# Mutational analysis of an antibody Fv against an HTH cro/C1-type domain

The starting design was an antibody Fv modelled against an HTH cro/C1-type domain-containing protein from Candidatus Peregrinibacteria.

Target: MGILVKKVAKNLKELRKQRGITQEEAADLCEMEYKQYQRYESNTLKDMRLSSIEKLAKGFGIEPSDLFAA

Starting Fv: VH: QVQLQESGPGLVKPSETLSLTCTVSGGSRDILAWSWIRQPPGKGLEWIGYIKLSGKAFYNPSLKSRVTISVDTAKNQFSLNLNSVTAADTAVYYCARIEILESKTGARSEAMDVWGQGTPVTVSS VL: DIVMTQSPLSLPVTPGEPASMSCRSSQSLLNILGDNILDWYLQKPGQSPQLLIYLASTRASGVSDRFSGSGSGTNFTLKISRVEAEDVGVYYCMQGLKIHRTFGPGTKVDIK

Here is the predicted structure of the unmutated complex.
């Protein structure tokens, strides 16, 4: 289980909660399927595509590097 | 230079649907979203919602059951439908562009940087 | 929902003098990156709102350096260093941290 994937999952959850939206709404915001977004928040993935990182960052209006912060 | 213009009927009967269109001219390419805002007479501003060019929309929870925002990219238009109106929906309605703006340190904010002129709508028998 | 309050609701001013107004939020507007997601808008009489300040302290393009924003978390201030007649209008703060944006009730600035 990768340290970076866990950081992304934690930061996505915090970003979503700050925005005041559900996981389904966050999936809409990032223009991806609900089940796909759920997996990114769930700590069940071993790996992620860079294209997925770009979609998530664009959806939340942040730099891709910000998904790995803290 | 982006310009926004609201249009639609100025008078709507109670229980009917309020329908407005925002026409965009002079467009920019890096637009985050298009927003609707309203202002009842003599009162403050209330955010209604916004729509991304992809067609995904996000709404004020207090209006979500009655509101639909849609986009027609071929016509450079965004629309607002508000169902089952009452006198409380009497307001000036604005459309606005949401754009990502950066600070000198690289911080980012989604701000409504360009607004239309507004169109008054009265809900009356 | 984040509730925004502003004080004073009415602010009589004298041209040439400084003016100051406050905006408060019911919860912190700091995002996880440490940035304050707070905007200020001016609505001049008979006009649409216009963006003045974003990120609490950054002036929008074309906005006079007489305007300055400050504050963090739940407490924010907008200052006008020297009031001009064209500054008359209603000043709204707005939080953009939540998808559901909320505006304060406005501070109405008028010439005494």

Heavy- and light-chain residues carry the prefixes H: and L: and are numbered sequentially along each chain; target residues are unprefixed. CDR-L1 and CDR-L3 lay around Q18 and R19, CDR-H2 covered E25, D28, L29 and E31, and CDR-H3 reached E63 and R19. All structures and binding outcomes were computed, not measured. Each variant was compared with its parent, the best design up to that point.

## 1. H:K56R/L:R101T

H:K56 formed a salt bridge with D28, while L:R101 sat near the like-charged R19. The variant's predicted affinity was lower than the parent's. H:R56 kept the bridge and L:T101 made no steady contact, but L:I99 stopped packing against R19, which may have outweighed any relief of repulsion.

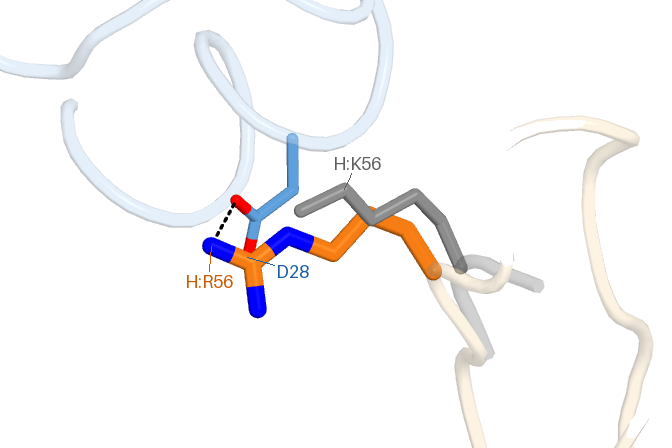
H:K56R beside D28, with the old side chain gray, the new one orange and target residues blue. These views use one predicted model apiece and draw its polar contacts as dashes; the description keeps to bonds found in a majority of the models.

## 2. L:N31Q/L:G96A

L:N31 grazed Q18, and L:G96 grazed R19. These mutations left the binder on par with the parent in predicted binding, and were not retained. The longer L:Q31 reached L15, but L:K98 lost its hydrogen bond to the Q18 backbone, perhaps cancelling the gain.

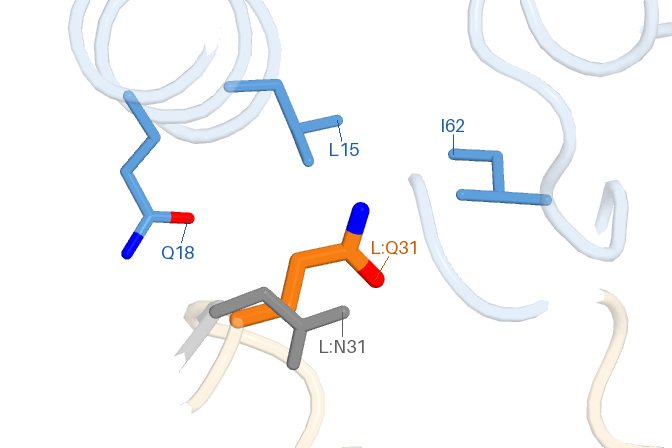
L:N31Q with L15, Q18 and I62.

## 3. L:G96A/L:I99P

L:G96 lay at the edge of R19, while L:I99 shared a backbone hydrogen bond with R19 and packed against R19, I21 and L29. The complex was predicted to form far less readily, and no reliable pose emerged. Since variant 2 had tolerated L:G96A, proline was the likelier cause: it lacks an amide hydrogen and constrains the backbone.

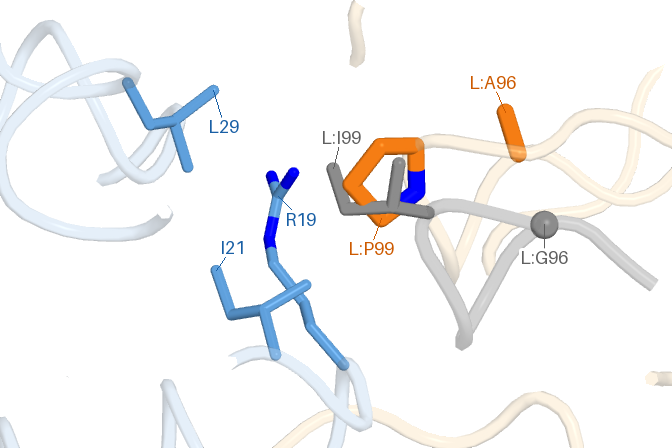
L:I99P and L:G96A with R19, I21 and L29.

## 4. L:D35N/L:I37L

Neither CDR-L1 residue touched the target steadily. With these mutations the modelled complex strengthened, and the variant became the parent. The new side chains also made no steady contact, but L:L33 now packed against I62 and L:G96 hydrogen-bonded through its backbone to R19, while L:K98 lost its bond to Q18. The effect was probably indirect, through loop conformation.

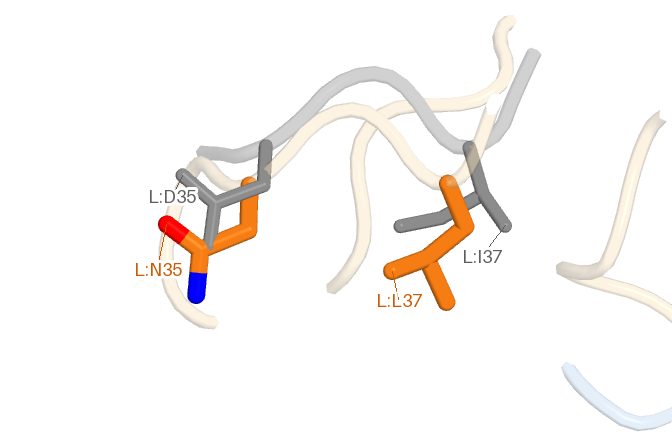
L:D35N and L:I37L, with no target residue near enough to draw.

## 5. L:I32Y/L:K98D

L:I32 packed against N11, E14, L15 and Q18 and made a backbone hydrogen bond to Q18; L:K98 skimmed K17 through G20. Predicted affinity fell far below the parent's, with no dependable pose. Tyrosine may have been too bulky against this helix, although the charge reversal could also have contributed.

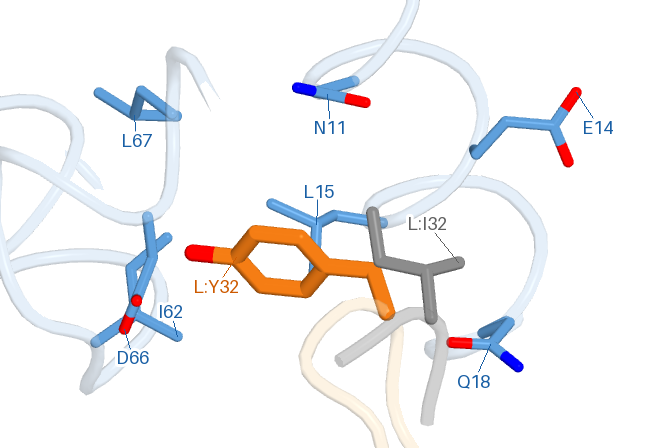
L:I32Y laid onto the parent's pose, near N11, E14, L15 and Q18.

## 6. H:K52F/H:R108G

H:K52 hydrogen-bonded to the L29 backbone and packed against L29 and E31. H:R108 bonded to the I62 backbone and formed a salt bridge with E63. The mutations made the binder far inferior in predicted binding, and its placement was uncertain. Neither new side chain could supply those polar interactions, a plausible reason.

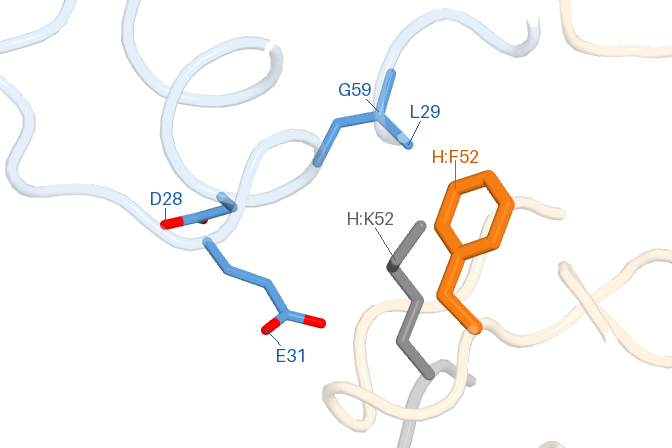
H:K52F with D28, L29, E31 and G59.

## 7. H:F58L/L:L33E/L:I99V

H:F58 covered E25, D28 and L29, L:L33 rested on I62 and D66, and L:I99 packed against R19, I21 and L29. The complex was expected to form much less readily. H:L58 lost D28, L:V99 lost L29, and L:E33 bonded to the E63 backbone but brought negative charge beside D66. Reduced packing and repulsion probably both contributed.

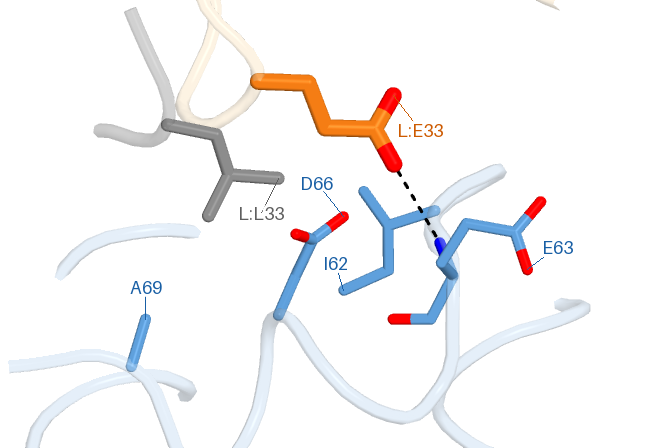
L:L33E with I62, E63, D66 and A69.

## 8. H:R108T/H:E110R

H:R108 engaged I62 and E63, whereas H:E110 only brushed R19, G59 and G61. The modelled complex weakened greatly and had no well-defined pose. Threonine could not replace the E63 salt bridge, and H:R110 may have been repelled by R19.

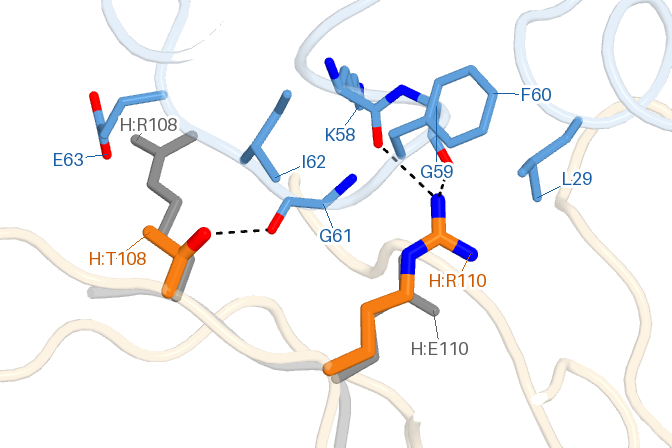
H:E110R and H:R108T near K58 through E63.

## 9. H:K56R/L:L33N/L:L97D

H:K56 paired with D28, L:L33 packed against I62 and D66, and L:L97 against Q18. The variant's computed affinity was far lower, and no convincing pose was found. Replacing both leucines with polar residues plausibly removed useful packing, though H:K56R could not be excluded as a cause.

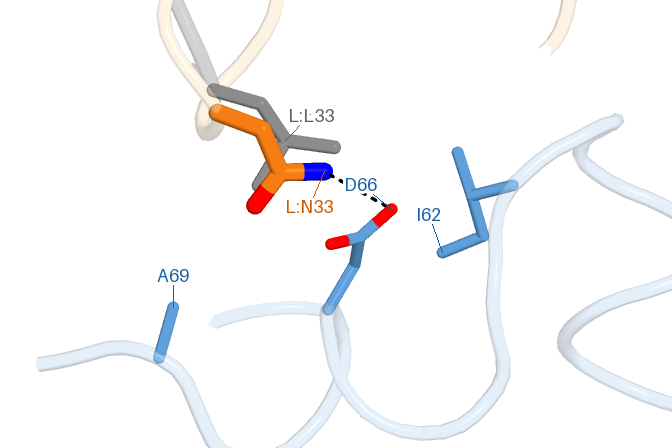
L:L33N with I62, D66 and A69.

## 10. H:L32K/L:L30V/L:N31Q

H:L32 grazed K58, L:L30 made a backbone hydrogen bond to Q18, and L:N31 lightly touched Q18. In predicted binding the variant was superior, and it became the parent.

L:V30 kept its bond, L:Q31 packed against L15, and H:K32 remained peripheral. H:K52 gained a salt bridge with E31, L:L33 reached A69, and L:L97 bonded to R19, while H:R108 and L:I32 lost hydrogen bonds. Since L:N31Q had brought no net gain in variant 2, the benefit may have come from a broader resettling of the interface.

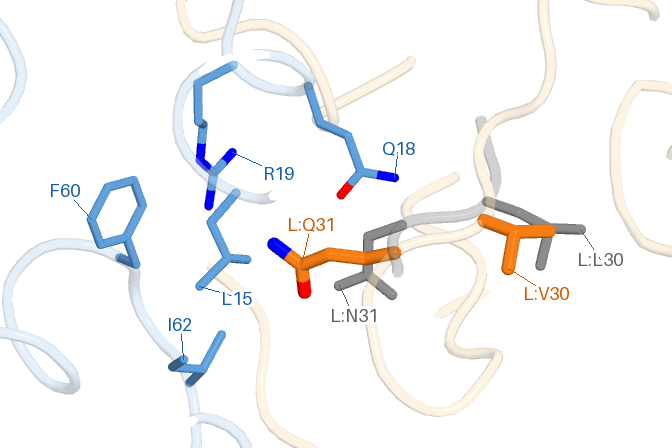
L:N31Q and L:L30V near L15, Q18 and R19.

## 11. H:I31T/H:K52T

H:I31 had no steady contact; H:K52 bonded to the L29 backbone and paired with E31. The complex was predicted to form more readily, and both mutations were carried forward. H:T31 stayed clear of the target, while H:T52 hydrogen-bonded to E31. H:K32 now bonded to the G59 backbone, and H:I100 packed against K58. A smaller polar residue at H:52 may have let the heavy chain settle closer, though neither mutation was tested alone.

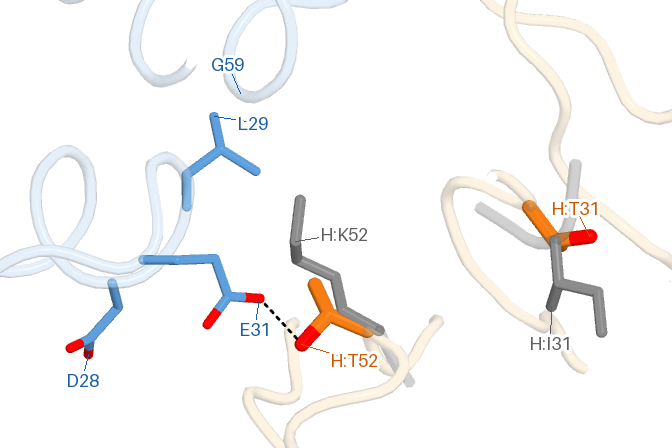
H:K52T and H:I31T with D28, L29, E31 and G59.

## 12. H:E102K/L:K98Q/L:H100N

H:E102 lay near the like-charged E63, L:K98 skimmed K17 through G20, and L:H100 made no steady contact. The modelled complex held about as well as before, so the parent stood. H:K102 formed a salt bridge with E63 and L:Q98 packed against R19; the contacts did not explain the lack of gain.

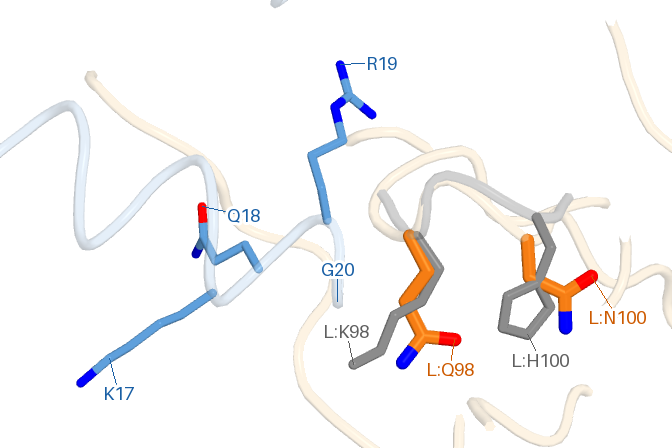
L:K98Q and L:H100N near K17, Q18, R19 and G20.

## 13. H:F58Y/L:L33I

H:F58 packed against E25, D28 and L29, and L:L33 against D66 and A69. Predicted affinity was lower than the parent's. H:Y58 bonded to the E25 and L29 backbones but lost D28, L:I33 lost A69, and H:T52 released E31. The added hydrogen bonds apparently did not repay these losses.

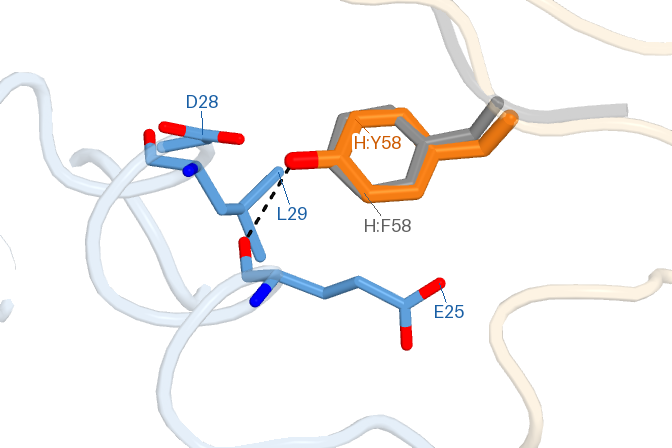
H:F58Y with E25, D28 and L29.

## 14. H:Y50F/L:L33F

H:Y50 rested on L29, and L:L33 on D66 and A69. The variant matched the parent in predicted binding and was not adopted. H:F50 still packed against L29, suggesting that the hydroxyl was dispensable. L:F33 additionally reached N11 and L15, and H:E110 paired with R19, so the site seemed to accommodate a larger hydrophobic residue without rewarding it.

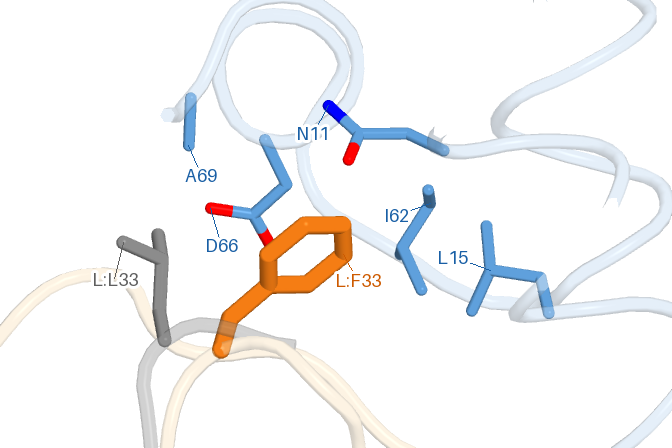
L:L33F with N11, L15, I62, D66 and A69.

## 15. H:R108K/H:E110D/L:V30F

H:R108 engaged I62 and E63, H:E110 packed against G61, and L:V30 made a backbone hydrogen bond to Q18. The complex was expected to form less readily, and the parent was kept. H:K108 and L:F30 preserved their contacts, but the shorter H:D110 lost G61, a possible though unproven cause.

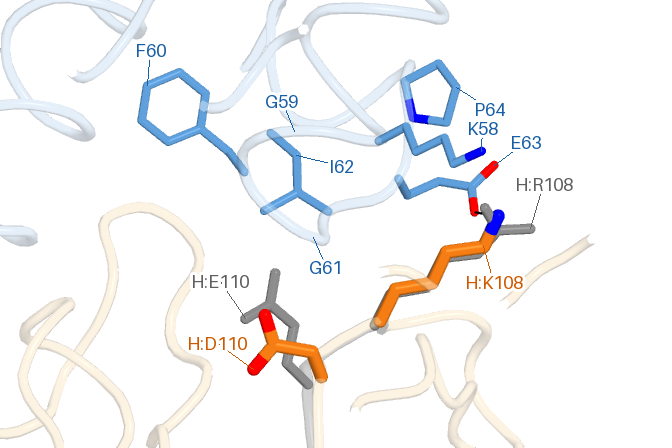
H:R108K and H:E110D near K58 through P64.

## The resulting design

Variant 11 was the best overall, with a confidently modelled interface and far better predicted binding than the starting design. It carried H:I31T/H:L32K/H:K52T and L:L30V/L:N31Q/L:D35N/L:I37L.

Final Fv: VH: QVQLQESGPGLVKPSETLSLTCTVSGGSRDTKAWSWIRQPPGKGLEWIGYITLSGKAFYNPSLKSRVTISVDTAKNQFSLNLNSVTAADTAVYYCARIEILESKTGARSEAMDVWGQGTPVTVSS VL: DIVMTQSPLSLPVTPGEPASMSCRSSQSLVQILGNNLLDWYLQKPGQSPQLLIYLASTRASGVSDRFSGSGSGTNFTLKISRVEAEDVGVYYCMQGLKIHRTFGPGTKVDIK

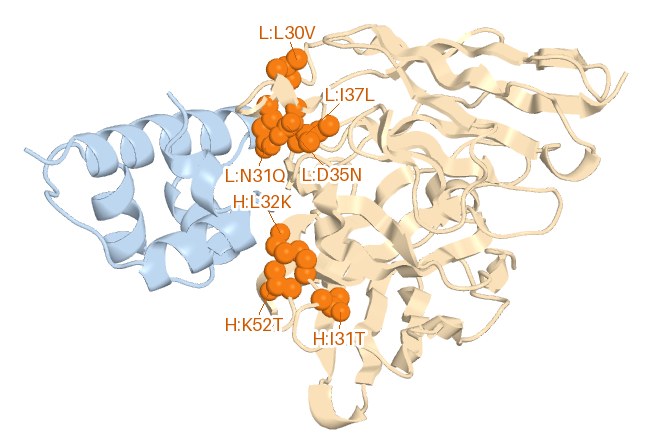
The final complex, with the target pale blue, the binder pale orange and mutated side chains as orange spheres.

## What the predictions favored

Around Q18 and R19, the predictions favored backbone hydrogen bonds from L:V30, L:G96, L:L97 and L:I99. Hydrophobic side chains supplied packing: L:I32 against N11 and L15, leucine or phenylalanine at L:33 against D66 and A69, and L:I99 against I21 and L29. On the heavy chain, they favored aromatic H:Y50 and H:F58 over L29, small hydroxyl-bearing H:T52 and H:S54 at E31, H:K32 at the G59 backbone, and the basic H:K56 and H:R108 opposite D28 and E63.

Although these mutations were never isolated, the predictions argued against proline at L:99, tyrosine at L:32, polar or acidic residues at L:33, replacing H:F58, and removing the charge at H:108. Extra contacts and removal of like-charge pairs did not reliably help; the predicted gains came when peripheral mutations accompanied a largely preserved core.